# Editing a minibinder against a BrnT family toxin

The target is a bacterial BrnT family toxin.

Target sequence: MRFEWDPGKATANLKKHGVSFEEAKTVFYDEFAVQFFDDAHSGQEDRFIMLGMSSEANLLVVCHCEREGEDVVRIISARKATKSETRHYSGG

Starting binder: MVKSYNEFMKEESGYSASELFAMARELAENASNLKEAAENRIAVMKEKGISSDSAFYYIMDMIDEFFAEKYGEDPVEVENFPELFEEAKKLQ

Predicted starting complex, target first:
């Protein structure tokens, strides 16, 4: 599994949300992460939301799409989960 | 397993992700710049009774994305993000 992102988006995301895309990609190794399909983008490329625990023990919401038949994950945005959103994560 | 982000956002905010996406698109289309769209987002959230942090973040990210697509790169620096966030939380 490879990761890619727009460097400008990564910089803006860190400023806007306080989360680096380097941290965000670690969520994809959380076996308890919950994935959502973003129906709003059905007429464009498929988009997904990953709710999962980062290597820094932060619960993150990571917006991504998949390229090259799911071989490449493109990270679009990332933020910490809100308190309310935590209820959707059941990682034990 | 992949869940629906429409249902997730409906539970978090009372509006589906698809509804918030359409709202964000309209805001971006009717604004002359990113700052105007960001300010109008607060007004629309108040009008519709949207107090969810999840919806606030989703709308913000979609507006940023629409402007990046419409005008090219480099997200315009929005005014103090924490202040807009705190204002949106007062809608609860």
């Amino acid at each position: 599994m490879r990761f890619e992102w727009d460097p400008g988006k990564a910089t803006a995301n860190l400023k806007k949300h306080g989360v680096s895309f380097e941290e965000a990609k670690t969520v994809f190794y959380d076996e308890f992460a919950v994935q959502f399909f973003d129906d709003a983008h059905s007429g464009q490329e498929d988009r997904f939301i990953m709710l999962g625990m980062s290597s820094e023990a932060n619960l993150l919401v990571v917006c991504h799409c998949e390229r090259e038949g799911e071989d490449v994950v493109r990270i679009i945005s990332a933020r910490k989960a809100t308190k309310s959103e935590t209820r959707h994560y059941s990682g034990g | 397993m992949v869940k629906s982000y429409n249902e997730f956002m409906k539970e978090e905010s009372g509006y589906s992700a698809s509804e918030l996406f359409a709202m964000a698109r309209e805001l971006a289309e009717n604004a002359s710049n990113l700052k105007e769209a960001a300010e109008n987002r607060i007004a629309v959230m108040k009008e519709k009774g949207i107090s969810s942090d999840s919806a606030f973040y989703y709308i913000m990210d979609m507006i940023d994305e629409f402007f990046a697509e419409k005008y090219g790169e480099d997200p315009v620096e929005v005014e103090n993000f924490p202040e807009l966030f705190e204002e949106a939380k007062k809608l609860q």

Every structure and binding outcome here is a computed prediction, with nothing measured in the lab.

Mutant 1. What do N6→S and F21→A do to the starting design, our first incumbent? Binder N6, in helix 1, hydrogen-bonds to target D39, while F21, in helix 2, rests against target A40 and H41. Prediction: computed binding goes down sharply. No reliable bound arrangement emerges, so the new contacts are unknown. Both side chains shrink and may give up useful surface, but their effects cannot be separated.

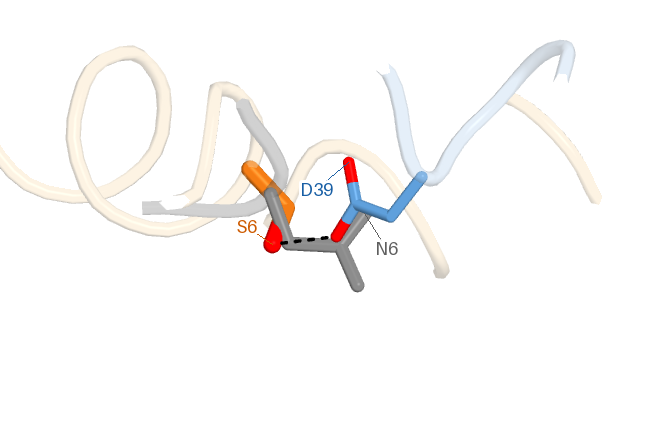
N6→S beside target D39, with the old side chain in gray, the new one in orange and target residues in blue. Each close-up shows one of several predicted models, with close polar atoms joined by dashes; a bond that most other predictions lack is treated as absent in the text.

Mutant 2. How does F8→V fare, given that this helix 1 ring sits against target F36, E85 and H88? Prediction: the mutant scores below the incumbent. Valine still meets target F36 and H88 but no longer reaches E85. A short, branched side chain probably covers this partly aromatic patch less well, and new hydrogen bonds elsewhere do not make up the difference.

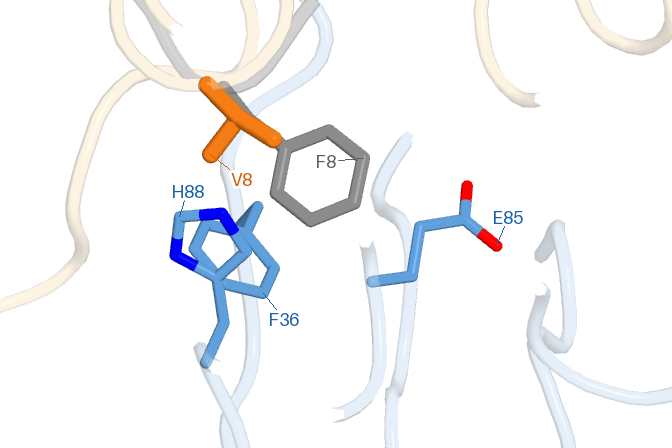
F8→V with target F36, E85 and H88.

Mutant 3. What about F8→L at that same patch, together with M62→F, where helix 4 touches target H41? Prediction: the modelled interaction gets much weaker. Leucine, like valine, keeps target F36 and H88 and loses E85, while binder F62 stays against target H41. The missing ring at position 8 may contribute, as may the added bulk at 62.

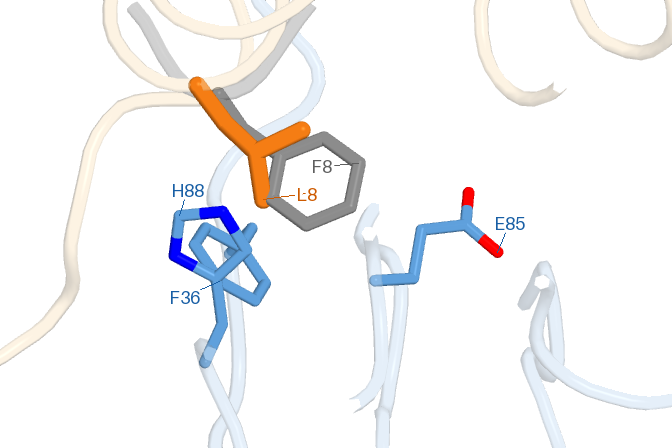
F8→L with target F36, E85 and H88.

Mutant 4. Does E11→D matter, when this helix 1 glutamate only grazes target R87 and H88? Prediction: the edit is expected to reduce affinity. Aspartate makes no lasting contact, and the hydrogen bonds from binder Y58 to target D38 and from binder D61 to target H17 disappear. The charge is unchanged, so shorter reach or aspartate's poorer fit in helices may be responsible.

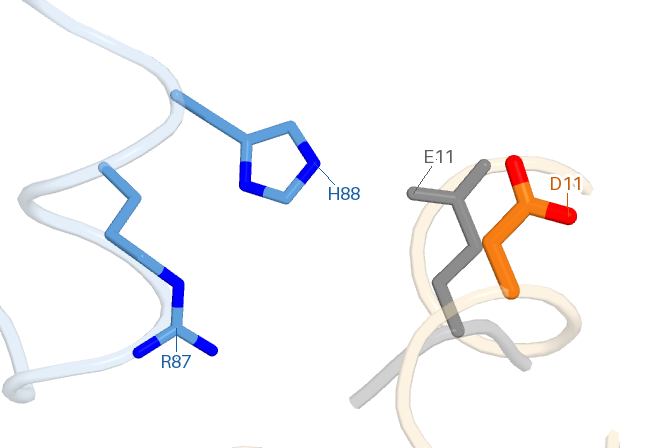
E11→D near target R87 and H88.

Mutant 5. What follows from F21→Y, E77→K and E79→S? Binder F21 lies against target A40 and H41, and the two loop glutamates have no regular partner on the target. Prediction: computed binding goes up, and all three edits enter the new incumbent. Tyrosine preserves the ring's contacts and adds a hydroxyl, while binder K77 and S79 form no stable contacts. Removing negative charge might suit the target's acidic patches, but the contacts do not explain the gain.

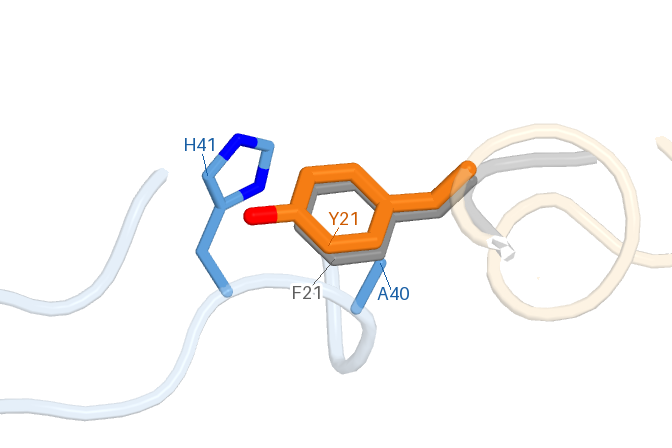
F21→Y beside target A40 and H41.

Mutant 6. How does the binder respond to E12→S and S18→K? In helix 1, E12 hydrogen-bonds to target S84 and H88 and forms a salt bridge with R87; in helix 2, S18 brushes target D39 and A40. Prediction: the pair scores below the incumbent. Binder S12 loses the whole polar network, and K18 only skims target A40. Losing glutamate's reach and charge is the likelier cause, though it is not isolated.

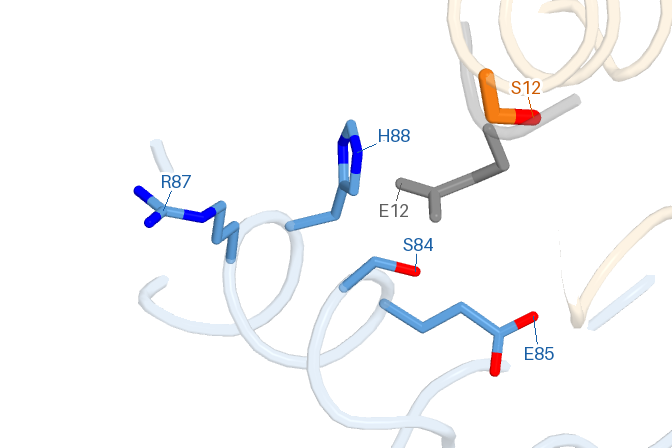
E12→S with target S84, E85, R87 and H88.

Mutant 7. What happens when Y21→D, M62→G and V76→L come together? Binder Y21 touches target A40 and H41, M62 also meets that histidine, and loop residue V76 grazes target A12 and K15. Prediction: the modelled interaction gets weaker. Binder D21 hydrogen-bonds to target H41, G62 hardly reaches it, and L76 settles against target A12 and K16. Stripping two large side chains from around the histidine, and putting glycine in a helix, may outweigh the new contacts.

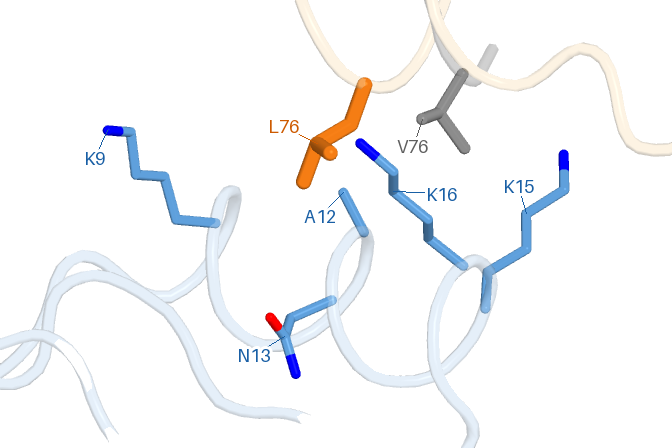
V76→L among target K9, A12, N13, K15 and K16.

Mutant 8. Where do Y5→M, A17→H and V76→E lead? Binder Y5, in helix 1, lies against target F36, D38 and I49. Binder A17 lightly touches target D38 and A40, as V76 does target A12 and K15. Prediction: computed binding drops steeply. Methionine keeps the tyrosine's partners, binder H17 hydrogen-bonds to target D38, and E76 forms salt bridges with target R67 and R74. However, E76 also approaches the target's acidic E45, and binder Y58 loses its bond to target D38. These changes, or the lost ring, may cost more than the new pairings return.

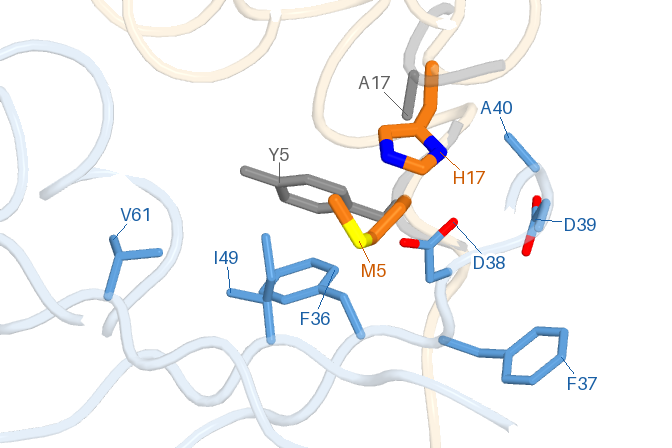
Y5→M and A17→H with target F36, F37, D38, A40 and I49.

Mutant 9. What does V76→L do alone, replacing the valine at the edge of target A12 and K15? Prediction: it is expected to enhance affinity, and this mutant becomes the incumbent. Leucine now rests on I76 in a target strand, and binder F85 gains contact with target H17, although the salt bridge from binder D64 to target K16 goes. The longer hydrophobic side chain probably anchors the loop better, which suggests that the other edits caused the decline in mutant 7.

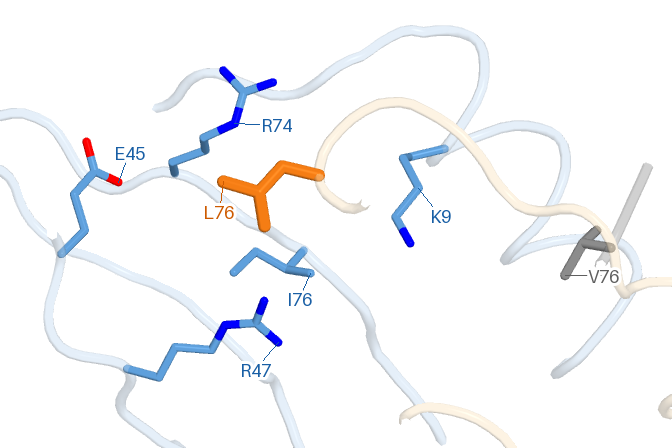
V76→L near target K9, E45, R47, R74 and I76, with the old binder laid onto the new pose.

Mutant 10. What is the effect of Y21→E, which puts an acid where a ring meets target A40 and H41? Prediction: the mutant scores far below the incumbent. Glutamate keeps target H41 but loses A40, and the binder's N-terminus gives up packing against target V34, Q35 and D38. A ring probably suits this target loop better than a negative charge, with D38 and D39 so near.

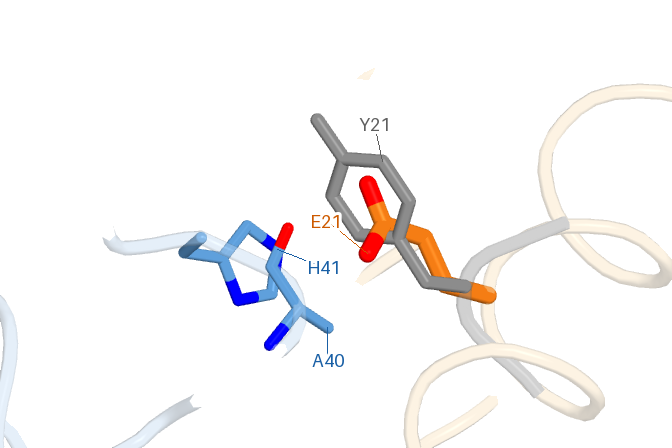
Y21→E beside target A40 and H41.

Mutant 11. How do F8→R and F85→Y play out? Binder F8 contacts target F36, E85 and H88, and binder F85, in helix 5, contacts target K16 and H17. Prediction: the modelled interaction weakens greatly. Both new residues retain those partners, and R8 even adds a salt bridge to target E85, but binder E11 loses contact with target R87 and H88. Burying more polar groups may be costly, though neither edit can be singled out.

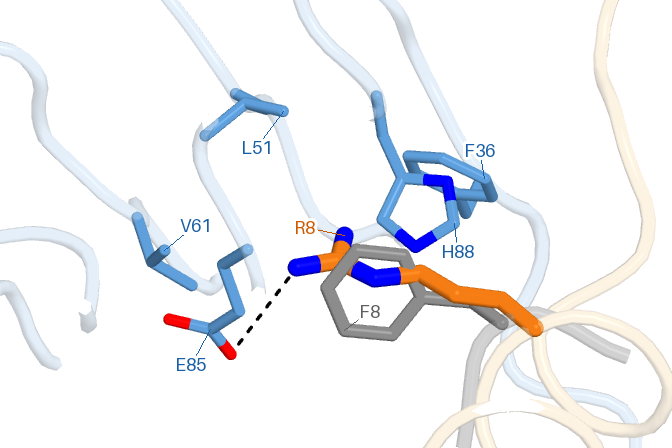
F8→R with target F36, L51, V61, E85 and H88.

Mutant 12. What comes of F8→I, E12→K and P82→R? Binder F8 covers the patch around target F36, E12 bonds to target S84, R87 and H88, and P82, in helix 5, sits against target A12, K15 and K16. Prediction: computed binding falls a long way. The complex has no dependable pose from which to read contacts. Repulsion is plausible, since both new positive charges replace residues that face basic target side chains.

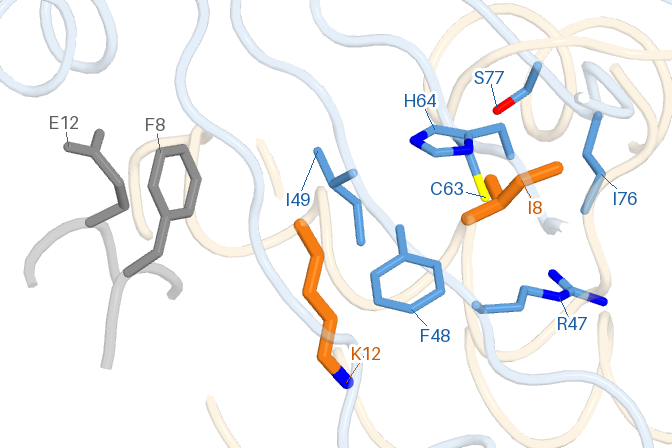
E12→K and F8→I laid onto the earlier design's pose, with target residues including R47, F48, I49 and I76.

Mutant 13. What changes with E11→V and S18→N? Binder E11 now touches target H88 and makes a backbone hydrogen bond to R87, while S18 skims target D39 and A40. Prediction: the mutant scores above the incumbent and replaces it. Valine nestles against target R87 and H88, and asparagine meets target A40 and hydrogen-bonds to its backbone. Nonpolar packing, the new bond or both could account for the gain.

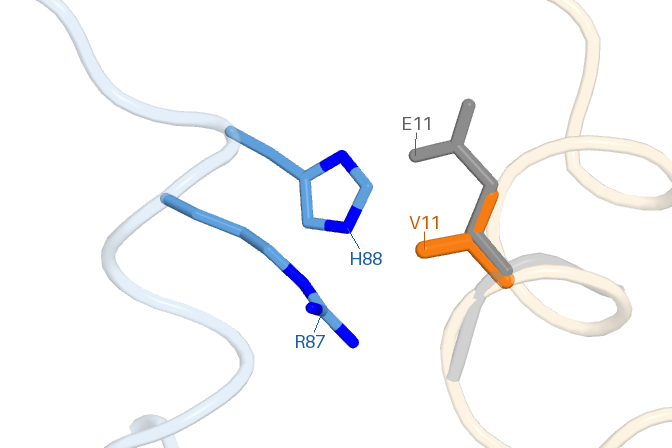
E11→V beside target R87 and H88.

Mutant 14. How do F8→Y and K77→E compare with the incumbent, in which F8 meets target F36, E85 and H88, and K77 now touches target D6? Prediction: they are expected to reduce affinity substantially. Tyrosine loses target E85, binder V11 and E12 shed some packing, and E77 leaves target D6. The hydroxyl may crowd a snug site, and the glutamate may be repelled by the aspartate.

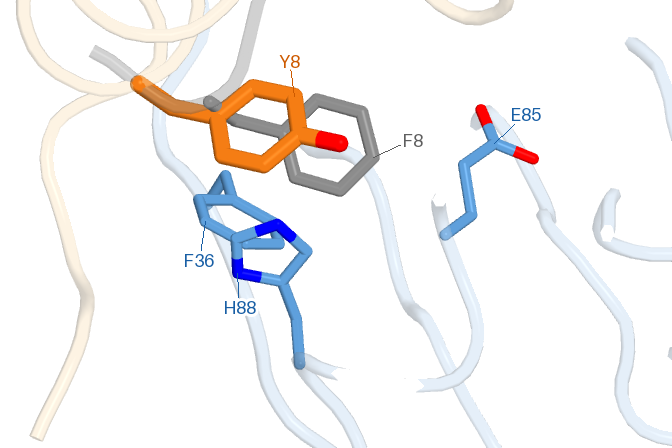
F8→Y with target F36, E85 and H88.

Mutant 15. Does D74→E make a difference, at a loop position with no persistent target contact? Prediction: the modelled interaction becomes far weaker. Glutamate finds no partner either, but binder P75 and L76 lose their backbone hydrogen bonds to target K9 and R74, and L76 comes off target I76. New polar contacts along helix 4 do not compensate. The effect appears indirect, perhaps because aspartate helps shape the loop.

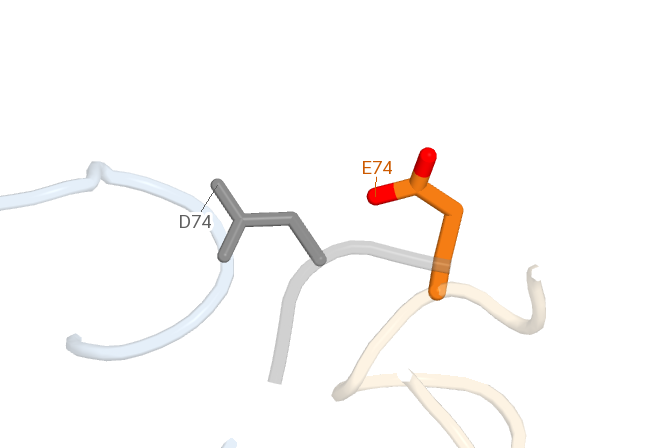
D74→E with the old binder laid onto the new pose and no target residue near enough to draw.

Mutant 16. What does P82→A do where the proline lies against target A12, K15 and K16? Prediction: computed binding goes down. Alanine retains only a glancing contact with target K15. The proline ring probably supplies packing surface, and its rigidity may help position helix 5.

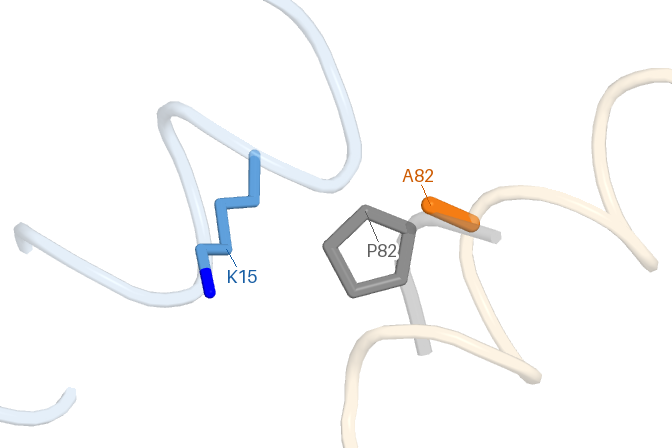
P82→A near target K15, with the old binder laid onto the new pose.

Mutant 17. How about D61→Y with F85→Q? Binder D61, in helix 4, forms a salt bridge with target K16, and F85 leans on target K16 and H17. Prediction: this pair scores far below the incumbent. Tyrosine instead hydrogen-bonds to target R47 and touches C63, glutamine makes no lasting contact, and binder P75 and L76 lose their holds. Giving up both charge pairing and aromatic packing at target K16 is a likely reason.

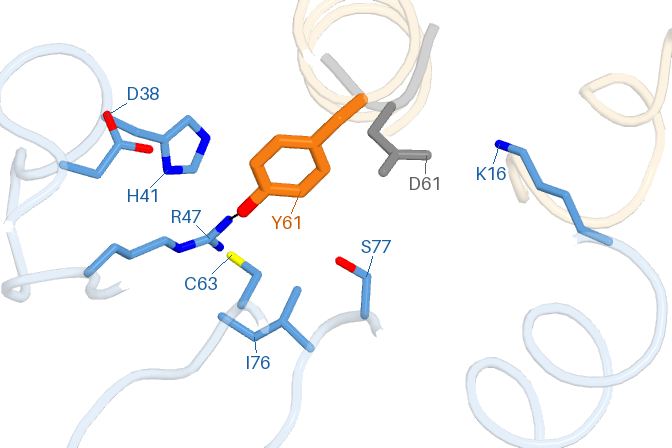
D61→Y with target residues including K16, R47 and C63.

Mutant 18. What results from K3→I and K77→F? Binder K3 touches target V34 and F36 and pairs backbones with Q35 and F37, while K77 contacts target D6. Prediction: a large loss of affinity is expected. Isoleucine preserves the contacts at position 3, but F77 loses target D6, the binder shifts, and its V11 and E12 lose packing. As in mutant 14, removing lysine near an acid may matter, though neither mutant tests that alone.

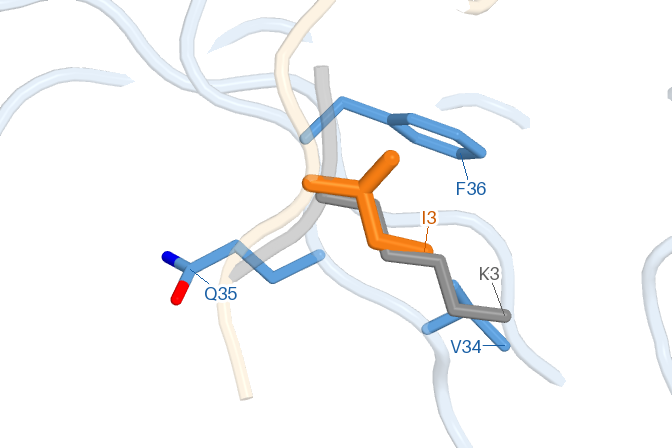
K3→I alongside target V34, Q35 and F36.

Mutant 19. What do F8→P, S54→R and L76→F do together? Binder F8 meets target F36, E85 and H88; S54, in helix 4, hydrogen-bonds to target E85; and L76 rests on target I76. Prediction: computed binding goes down drastically. No trustworthy pose remains to explain why. Proline may disrupt helix 1, and the two larger side chains may not fit their sites.

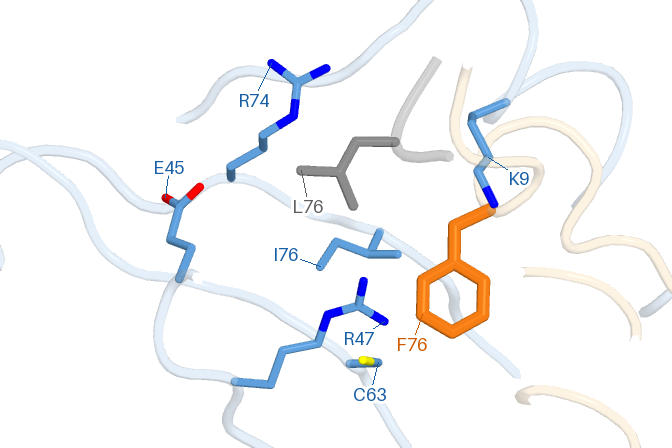
L76→F laid onto the earlier design's pose, with target residues including K9, R74 and I76.

The best design is mutant 13, whose predicted binding is far stronger than the starting design's, with a confidently modelled interface. It carries E11→V, S18→N, F21→Y, V76→L, E77→K and E79→S.

Final binder: MVKSYNEFMKVESGYSANELYAMARELAENASNLKEAAENRIAVMKEKGISSDSAFYYIMDMIDEFFAEKYGEDPLKVSNFPELFEEAKKLQ

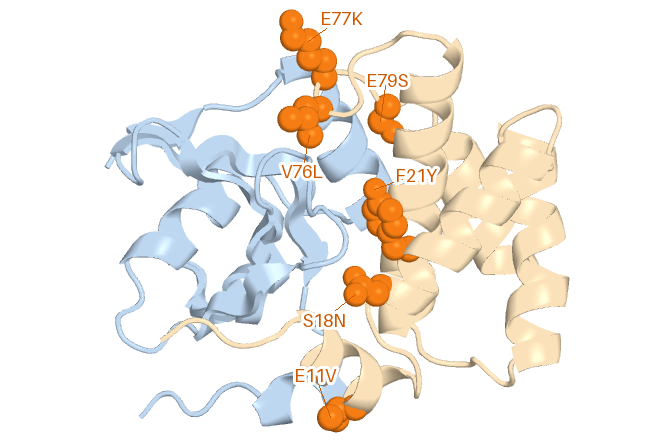
The final complex, with the target in pale blue, the binder in pale orange and side chains that differ from the start as orange spheres.

The predictions favor a binder whose K3 and Y5 pair their backbones with the target strand at Q35 and F37. Beside that pairing, they favor phenylalanine at binder position 8 against target F36, E85 and H88, and a glutamate at 12 long enough to reach target S84, R87 and H88. An aromatic ring at 21 suits target A40 and H41. Valine at 11 and asparagine at 18 are favored as a pair.

Across the rest of the interface, the preferred design keeps helix 4's polar contacts: binder S54, Y58, D61 and E65 with target E85, D38, K16 and R47, respectively. The predictions favor leucine at binder position 76 against target I76, aspartate at 74 in the same loop, and proline at 82 against the target helix bearing K15 and K16. Lysine at 77 and phenylalanine at 85 also look useful, although that evidence comes from combined edits.

The predictions argue against shrinking binder F8 or P82, putting an acid at 21, or turning positive charges toward the target's basic patches. They also call for care with apparently mild edits, since swapping aspartate and glutamate at 11 or 74 lowers computed binding, and added hydrogen bonds or salt bridges often fail to repay the contacts lost around them.